Antibody swaps against an excisionase-family DNA-binding domain from Sporomusaceae, worked through one design at a time

The target is a DNA-binding domain protein of the excisionase family, from Sporomusaceae; the sequence may be one domain of it. The binder is an antibody Fv, one heavy-chain and one light-chain variable domain. Structures and outcomes alike are computed here, not measured, so experiments could tell a different story. Residues are numbered sequentially along each chain as shown.

Target: MTCKCGIDLTPKAKFCPECGTPAPKPEPLKESKIEEILTTYEAAEFLKISRWKIYDLIRKKQIPFKEVGTQKRFVKARLIEWMQV

Starting binder, heavy chain then light chain: VH: EVQLVESGGGVVQPGRSLRLSCAASGFTDNSLEMHWVRQAPGKGLEWVAVIEGSGSTTYYADSVKGRFTISRDNSKSTLYLQMNNLRAEDTAVYYCARGQRIYDSSSGSRTLGLLYWGQGTLVTVSS VL: QSVLTQPPSVSAAPGQKVTISCSGSSSNIGFTDVSWYQQLPGTAPKLLIYDDNKRLSGIPDRFSGSKSGTSATLGITGLQTGDEADYYCGTDDVSAKTWVFGGGTKLTVL

Structure prediction before any mutation:
Amino acid sequence: MTCKCGIDLTPKAKFCPECGTPAPKPEPLKESKIEEILTTYEAAEFLKISRWKIYDLIRKKQIPFKEVGTQKRFVKARLIEWMQV
Amino acid sequence: EVQLVESGGGVVQPGRSLRLSCAASGFTDNSLEMHWVRQAPGKGLEWVAVIEGSGSTTYYADSVKGRFTISRDNSKSTLYLQMNNLRAEDTAVYYCARGQRIYDSSSGSRTLGLLYWGQGTLVTVSS
Amino acid sequence: QSVLTQPPSVSAAPGQKVTISCSGSSSNIGFTDVSWYQQLPGTAPKLLIYDDNKRLSGIPDRFSGSKSGTSATLGITGLQTGDEADYYCGTDDVSAKTWVFGGGTKLTVL
């Protein structure tokens, strides 16, 4: 979360320590579960597309992913949300 | 318990055709990609082609495009390589290889593209 | 020629350590996950390392993988005569839309 004054707030912050403004109210937390993390191969299998298409989507920044070093990883729930748009 | 067995290799003259088969057994999931990889005598591995689980998407090495066709019959758990207009440079042991889901205690479930390999079938193209 | 460059051969005495390099580009090693394969004489290749640095179950911890930029390295410590084999790196190349192997490295244990 980021305050209107530009400093970063912890997810549990009630107020900004710099300006005293109430922290933005977070969205209700989803039930805590371990998110399934997919490799590029697994994401392609899940989406039923070729991995070459997923590489293209990565390069065009048209698919949600995270980089961990040189590796690319996908949160399955984020892919499901992405497919619904 | 899982097994890949290639067949269909042999000696042929340049310009002729061969069809290779790879029978897969013991696998519980037929949705994973399959590959052909070849190795000329005394040389390194050369990737040839891949077909994805549905059978609708294929990719080929430049050296075989237009001459080789990869296909699969999931009802028979069998991978094929149709090799047309064979050249001396196509002489090699041809391996099939298959993806698999594995469990890794440090990072959980993973899918690998080239985990299981057959023992290979020799194709010799010689006049 | 192979897209991924490996030294043709390496050698060391039993008990010693070797490293095998694999040089690629931003379209392969710099973009995708690297695997390493062992091919014992007269046999099919066997996967050792996947996802750059993870050992397949049953592979001894004296085998290790690492990657920096567009280069990957296989490390083997405590060499045994049974490690004498050809070793290959492999990964996807996103520009060519192919899997690619390195040219292979023959390990001799003297």
């Amino acid at each position: 979360m980021t305050c209107k004054c530009g400093i970063d707030l912890t997810p549990k912050a009630k107020f900004c320590p710099e300006c005293g403004t109430p922290a933005p109210k977070p969205e209700p937390l989803k039930e805590s579960k371990i998110e399934e993390i997919l490799t590029t191969y697994e994401a392609a299998e899940f989406l039923k597309i070729s991995r070459w298409k997923i590489y293209d989507l990565i390069r065009k920044k048209q698919i949600p992913f995270k980089e961990v070093g040189t590796q690319k990883r996908f949160v399955k729930a984020r892919l499901i949300e992405w497919m619904q748009v | 318990e899982v097994q890949l067995v290639e067949s269909g290799g042999g000696v042929v003259q340049p310009g002729r055709s061969l069809r290779l088969s790879c029978a897969a057994s013991g696998f519980t999931d037929n949705s994973l990609e399959m590959h052909w990889v070849r190795q000329a005598p005394g040389k390194g591995l050369e990737w040839v082609a891949v077909i994805e689980g549905s059978g609708s998407t294929t990719y080929y090495a430049d050296s075989v495009k237009g001459r080789f066709t990869i296909s699969r019959d999931n009802s028979k758990s069998t991978l094929y390589l149709q090799m047309n207009n064979l050249r001396a440079e196509d002489t090699a042991v041809y391996y099939c290889a298959r993806g698999q889901r594995i469990y890794d205690s440090s990072s959980g479930s993973r899918t690998l593209g080239l985990l299981y390999w057959g023992q290979g079938t020799l194709v010799t193209v010689s006049s | 020629q192979s897209v991924l460059t490996q030294p043709p051969s390496v050698s060391a005495a039993p008990g010693q350590k070797v490293t095998i390099s694999c040089s690629g580009s931003s379209s392969n090693i710099g973009f995708t996950d690297v695997s390493w394969y062992q091919q014992l004489p007269g046999t099919a290749p066997k996967l050792l390392i996947y996802d750059d640095n993870k050992r397949l179950s049953g592979i001894p911890d004296r085998f290790s993988g690492s990657k920096s930029g567009t280069s990957a390295t296989l490390g083997i410590t405590g060499l045994q005569t049974g490690d004498e084999a050809d070793y290959y790196c492999g990964t996807d190349d996103v520009s060519a839309k192919t899997w690619v192997f390195g040219g292979g490295t023959k390990l001799t244990v003297l």

The site on the target is mostly helical, with strands and loops at its edges. Target Trp52 and Tyr55 offer aromatic surface, Glu42 and Glu45 are acidic, and Arg51, Arg59, Lys72 and Arg73 are basic. In the starting model, heavy-chain Glu33 forms a salt bridge with target Arg51, and heavy-chain Arg101 forms one with target Glu45. On the light chain, Phe31 packs on target Tyr55, Ile58, Arg59 and Lys72, while Asp92 pairs with Arg51 and Lys97 lies against Trp52. This is the first working design, and each design below is compared with the working design of its moment.

The first design is light-chain F31V/D92A. It is predicted to weaken binding by a large margin. Phe31, in the first light-chain loop, loses its broad aromatic face, and Asp92, in the third, loses the charge that pairs with target Arg51 and the hydrogen bond to Tyr55. The model no longer settles on a trustworthy placement, perhaps because two anchors shrink at once. The working design stays.

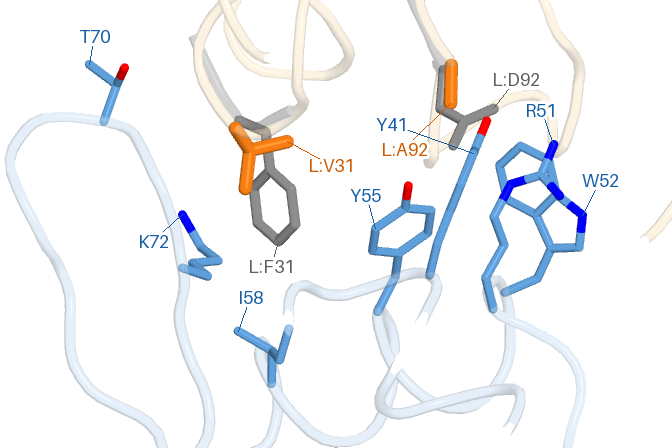
Light-chain F31V/D92A laid onto the earlier design's pose, with old side chains in gray, new ones in orange and target residues, including Arg51, Trp52 and Tyr55, in blue. Only one of the repeated predictions is pictured each time, with dashes for its possible hydrogen bonds; the discussion ignores those that don't recur across predictions.

Next comes heavy-chain T111K/L112F with light-chain F31Q. By the model, this design is much less likely to bind. Heavy-chain Thr111 hydrogen-bonds target Glu42 through its backbone and also bonds and packs on Glu45; Leu112 has no steady contact. Lysine's charge could suit those acids, yet no reliable pose emerges. Losing the Phe31 aromatic ring is a likely contributor, though the three swaps can't be separated. Nothing is kept.

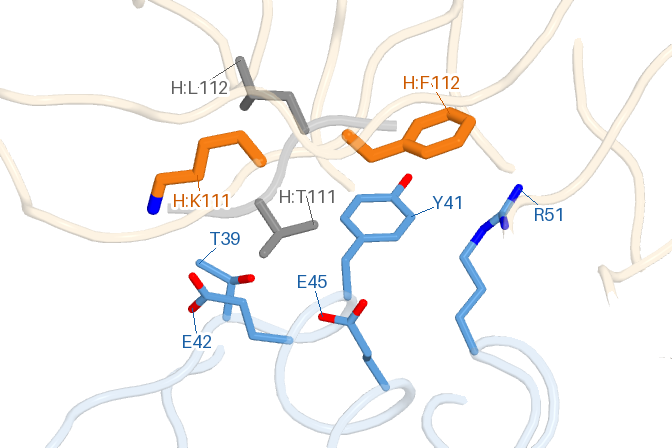
Heavy-chain T111K/L112F near target Thr39, Tyr41, Glu42, Glu45 and Arg51.

Light-chain F31A/K97M is the following design, and it is predicted to destabilize the complex, by a plain margin. Alanine offers far less surface than Phe31 to target Tyr55 and Ile58, while methionine replaces a lysine that packs on Trp52. The docking becomes uncertain, which may reflect the lost bulk at position 31. The working design is unchanged.

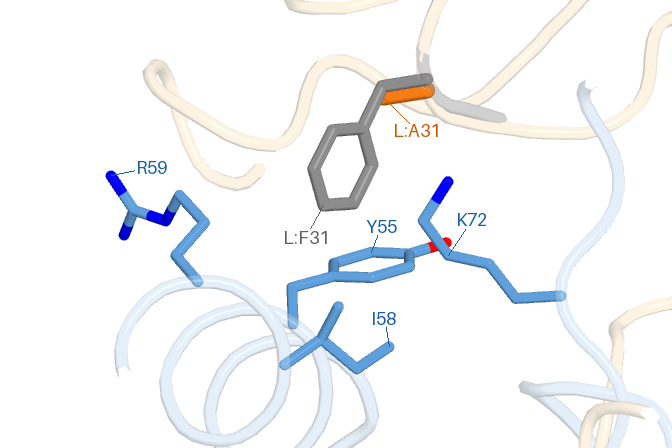
Light-chain F31A laid onto the earlier design's pose, with target Tyr55, Ile58, Arg59 and Lys72.

Now heavy-chain Y59R joins light-chain T32D. The modelled interaction gets far weaker. Heavy-chain Tyr59, in the second loop, packs on target Trp52, and light-chain Thr32 packs on Tyr55. Both swaps put a charge where the binder had a neutral side chain against an aromatic one, a plausible reason that the pose is lost. Neither swap is carried forward.

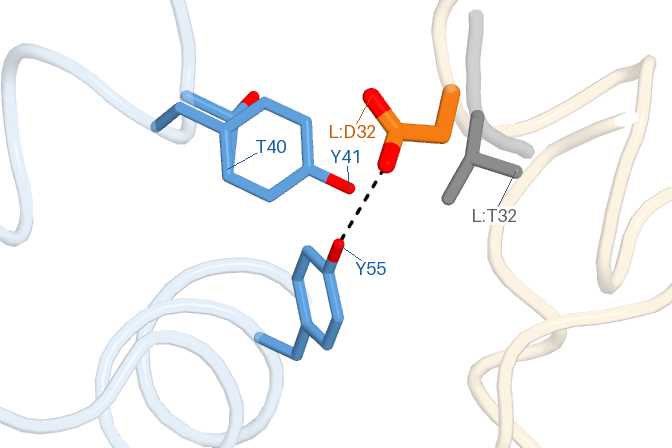
Light-chain T32D near target Thr40, Tyr41 and Tyr55.

Another design combines heavy-chain E52W/T111K with light-chain D93F. It is predicted to weaken binding greatly. Heavy-chain Glu52 has no steady contact beforehand, and light-chain Asp93 only grazes target Trp52, so Thr111, with its bonds to Glu42 and Glu45, is the one clear contact being altered. The model can't place this version dependably; two bulky aromatics may be hard to fit, but the contacts don't settle it. The working design stands.

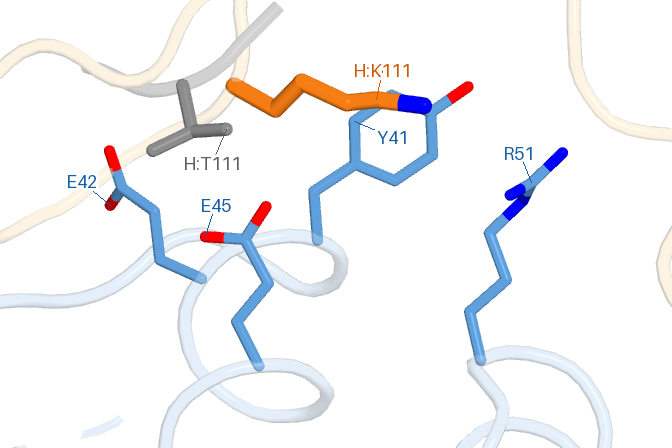
Heavy-chain T111K laid onto the earlier design's pose, with target Tyr41, Glu42, Glu45 and Arg51.

Heavy-chain T57E with light-chain K97Y/T98Q comes next. This design is predicted to strengthen binding, and all three swaps are carried forward. Light-chain Tyr97 keeps the packing on target Trp52 and adds packing and a hydrogen bond to Asp56. Heavy-chain Glu57 gains a hydrogen bond to Ser50, while Gln98 still only brushes Trp52. The backbone of light-chain Val94 picks up a bond to Arg59, and that of Phe31 loses its bond to Lys72. Tyrosine probably suits this spot by being both aromatic and polar, though the gain belongs to the trio.

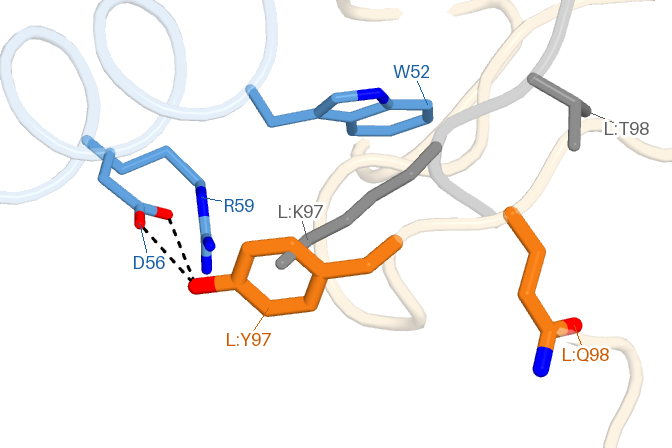
Light-chain K97Y/T98Q near target Trp52, Asp56 and Arg59.

To that working design, heavy-chain S109K and light-chain T32V are added. The complex is predicted to be more stable, and both swaps are kept. Heavy-chain Ser109, in the long third loop, has only slight contact with target Glu42 and Glu45; Lys109 makes a backbone hydrogen bond to Glu42. Light-chain Val32 goes on packing against Tyr55. A positive charge near two acids is a reasonable explanation, but the swaps aren't tested apart.

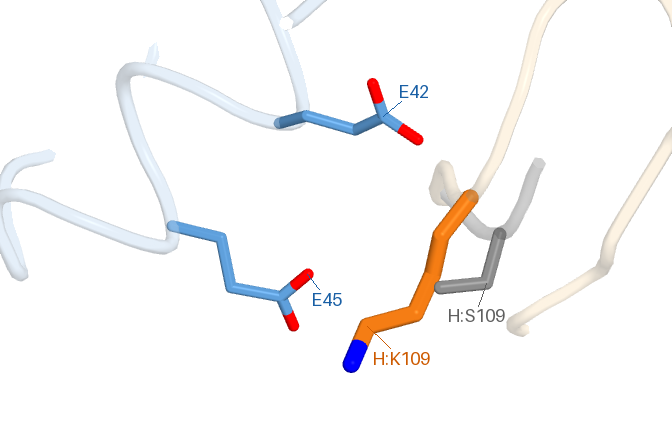
Heavy-chain S109K near target Glu42 and Glu45.

Heavy-chain T111H/L114I follows. By the model, this design is more likely to bind, and it becomes the working design. Neither original residue has a steady contact at this stage, and His111 merely grazes target Thr39 and Tyr41, while Ile114 touches nothing steadily. The pose shifts instead: heavy-chain Arg101 now packs on Tyr41, and the Lys109 side chain hydrogen-bonds the backbone of Ile37 and packs on Thr39. In exchange, Lys109 loses its backbone bond to Glu42, and light-chain Asp33 loses its contacts with Tyr41. The benefit may come through this rearrangement, since the new side chains do little directly.

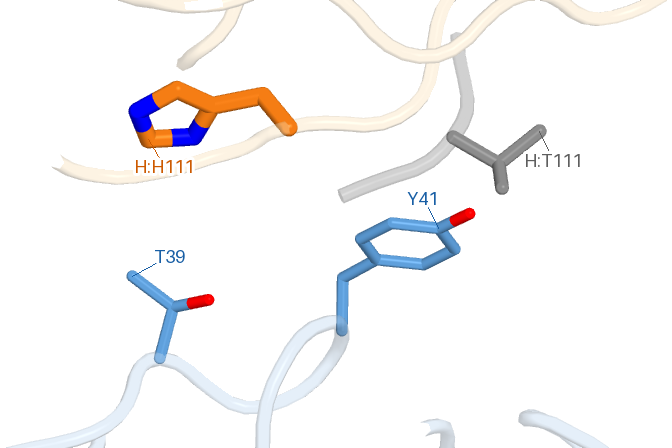
Heavy-chain T111H near target Thr39 and Tyr41, with the old binder laid onto the new pose.

Heavy-chain I102Q and light-chain F31L make up the next design. Its modelled interaction is much weaker. Light-chain Phe31, whose backbone again bonds Lys72, packs on Tyr55, Ile58, Arg59 and Lys72; Leu31 keeps only Tyr55 and Arg59. Heavy-chain Gln102 gives up a faint touch on Gly6. The pose also moves, losing the Glu57 bond to Ser50 and the Arg101 packing on Tyr41. Leucine, lacking an aromatic ring, probably covers this patch less well. The working design remains.

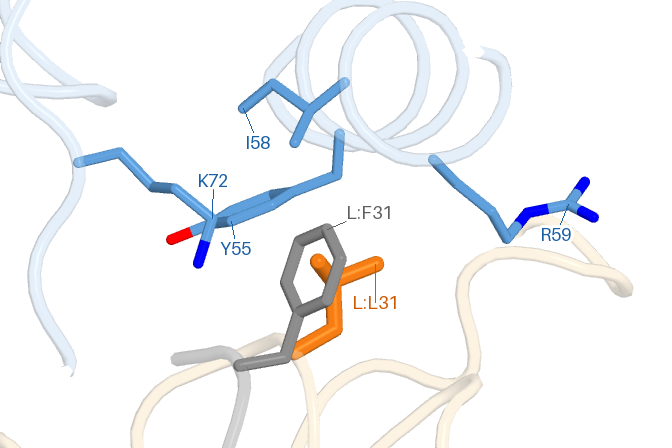
Light-chain F31L near target Tyr55, Ile58, Arg59 and Lys72.

Position 31 changes again in heavy-chain T28R with light-chain F31V/Q98M. Binding is predicted to weaken sharply. Val31 leaves only faint contact with target Tyr55, Ile58 and Lys72, and light-chain Asp92 loses its hydrogen bond to Tyr55. Heavy-chain Arg28 finds no steady partner, and Met98 grazes Trp52 just as Gln98 does. The small valine is the likeliest weak point. None of these swaps is retained.

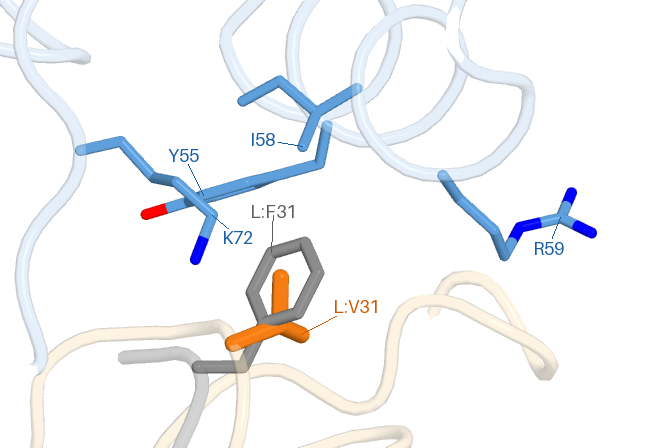
Light-chain F31V near target Tyr55, Ile58, Arg59 and Lys72.

Heavy-chain L32F/E33G with light-chain Q98Y is another three-swap design. It is predicted to destabilize the complex severely. Heavy-chain Glu33, in the first loop, holds a salt bridge with target Arg51 that glycine can't make. Leu32 only brushes Tyr41, and Gln98 only brushes Trp52. With no dependable pose, the missing negative charge is a sensible suspect, not a proven one. The working design is kept.

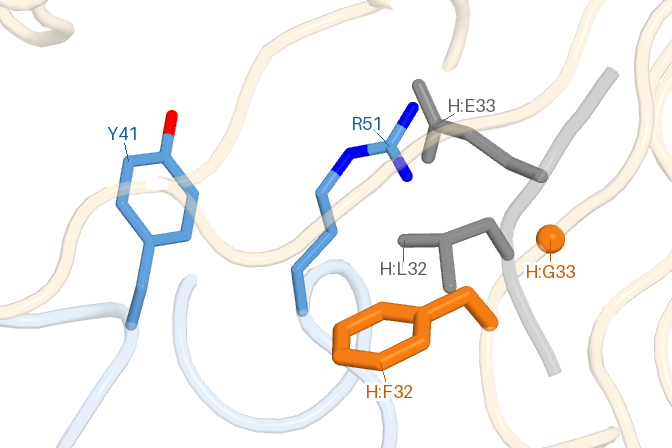
Heavy-chain L32F/E33G near target Tyr41 and Arg51.

Then there is heavy-chain Y59L/Q100M with light-chain F31E. This design is far less likely to bind, by the model. Heavy-chain Leu59 still packs on target Trp52, but Met100 loses the packing that Gln100 has on Ile7. Light-chain Glu31 gains a salt bridge with Lys72 while giving up its packing on Tyr55, Ile58 and Arg59. One new charge pair seems not to repay that lost surface. The swaps are dropped.

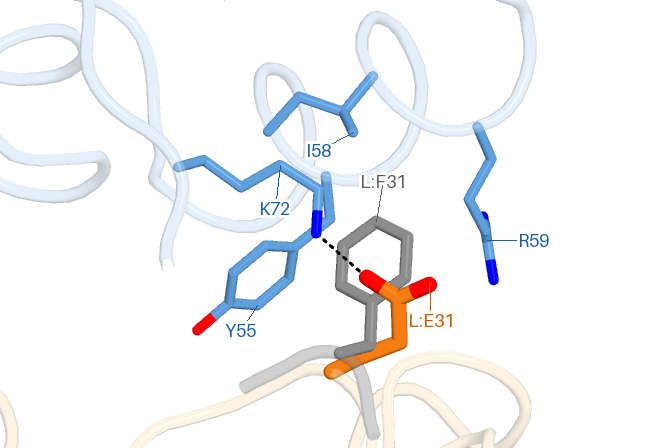
Light-chain F31E near target Tyr55, Ile58, Arg59 and Lys72.

Light-chain F31W/Y97F keeps both positions aromatic. It is predicted to weaken binding, clearly but not drastically. Trp31 retains every listed contact of Phe31, including the backbone bond to Lys72. Phe97 still packs on target Trp52 and Asp56 but loses the hydrogen bond to Asp56. That missing polar group may matter, although the contacts can't rule out a cost from the larger tryptophan. The working design holds.

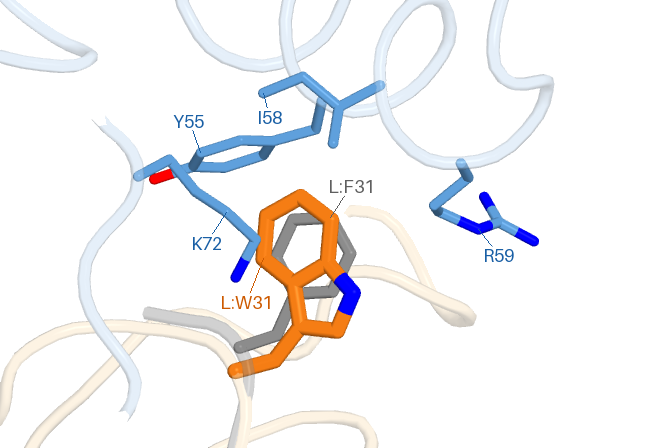
Light-chain F31W near target Tyr55, Ile58, Arg59 and Lys72.

Light-chain L56R/S57L moves to the second light-chain loop. Predicted binding is about the same, so the swaps aren't carried forward. Leu57 packs on target Cys5 and Glu18, where Ser57 only grazes Lys4 and Cys5, while Arg56 loses a slight touch on Cys5. The added packing may simply be too peripheral to count for much.

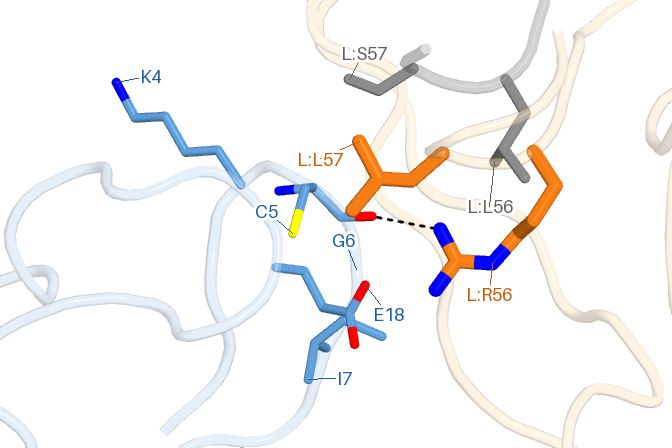
Light-chain L56R/S57L near target Lys4, Cys5, Gly6, Ile7 and Glu18.

Two tyrosines enter together in light-chain D92Y/V94Y. The modelled interaction gets weaker. Tyr92 still packs on target Trp52 and Tyr55 but loses the salt bridge with Arg51 and the hydrogen bond to Tyr55. Tyr94 keeps only its packing on Arg59, and neighboring Tyr97 loses its packing on Trp52 and Asp56. Aromatic surface probably can't replace the acid facing Arg51. The working design stays.

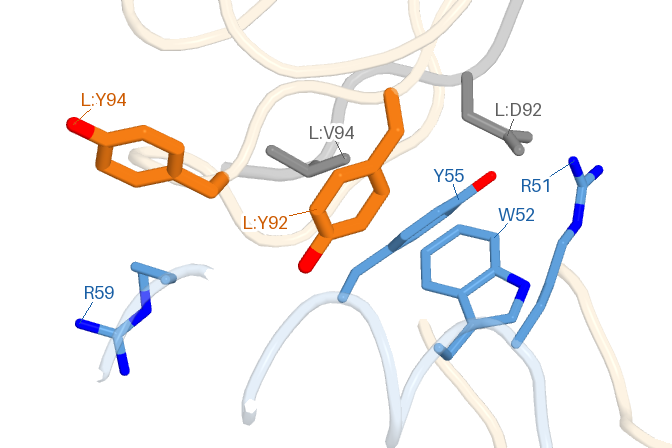
Light-chain D92Y/V94Y near target Arg51, Trp52, Tyr55 and Arg59.

Heavy-chain R101A/R110Y alters two arginines in the third loop. It is predicted to weaken binding by a plain margin. Arg101 forms salt bridges with target Asp8 and Glu45, and Ala101 has no steady contact. Arg110 also pairs with Glu45 and bonds Thr39 and Glu42 through its backbone; Tyr110 keeps only packing on Tyr41. Removing two positive charges beside acids is the natural explanation. Neither swap is adopted.

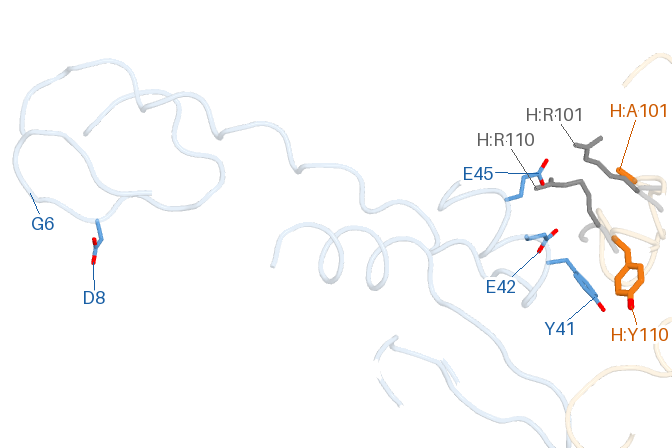
Heavy-chain R101A/R110Y near target Gly6, Asp8, Tyr41, Glu42 and Glu45.

The overall best is therefore the working design that carries heavy-chain T57E/S109K/T111H/L114I and light-chain T32V/K97Y/T98Q. It is predicted to bind far better than the starting binder.

Best design, heavy chain then light chain: VH: EVQLVESGGGVVQPGRSLRLSCAASGFTDNSLEMHWVRQAPGKGLEWVAVIEGSGSETYYADSVKGRFTISRDNSKSTLYLQMNNLRAEDTAVYYCARGQRIYDSSSGKRHLGILYWGQGTLVTVSS VL: QSVLTQPPSVSAAPGQKVTISCSGSSSNIGFVDVSWYQQLPGTAPKLLIYDDNKRLSGIPDRFSGSKSGTSATLGITGLQTGDEADYYCGTDDVSAYQWVFGGGTKLTVL

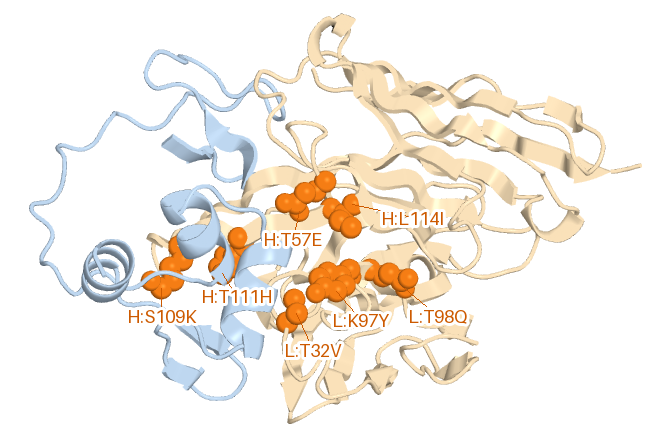
The whole final complex, with the target in pale blue, the binder in pale orange and the side chains that differ from the start as orange spheres.

What does this target want from a binder? The predictions favor phenylalanine at light-chain 31, over target Tyr55, Ile58, Arg59 and Lys72. Every replacement there ranks lower, whether small, polar, charged or larger, though always alongside another swap. They also favor acids facing target Arg51, at heavy-chain 33 and light-chain 92, and tyrosine at light-chain 97, which can pack on Trp52 and hydrogen-bond Asp56. Tyrosine at heavy-chain 59 also packs on Trp52; arginine and leucine there both appear in weaker designs. Near target Asp8, Glu42 and Glu45, basic side chains look right at heavy-chain 101, 109 and 110. Light-chain 32 accepts a small nonpolar valine against Tyr55, while aspartate appears only in a failed combination. The things to avoid are trimming the aromatic contact at light-chain 31, neutralizing the charges that face Arg51 or Glu45, and assuming that an added contact at the rim will improve predicted binding. Because the swaps were tested in groups, these remain leanings for each position, not isolated proofs.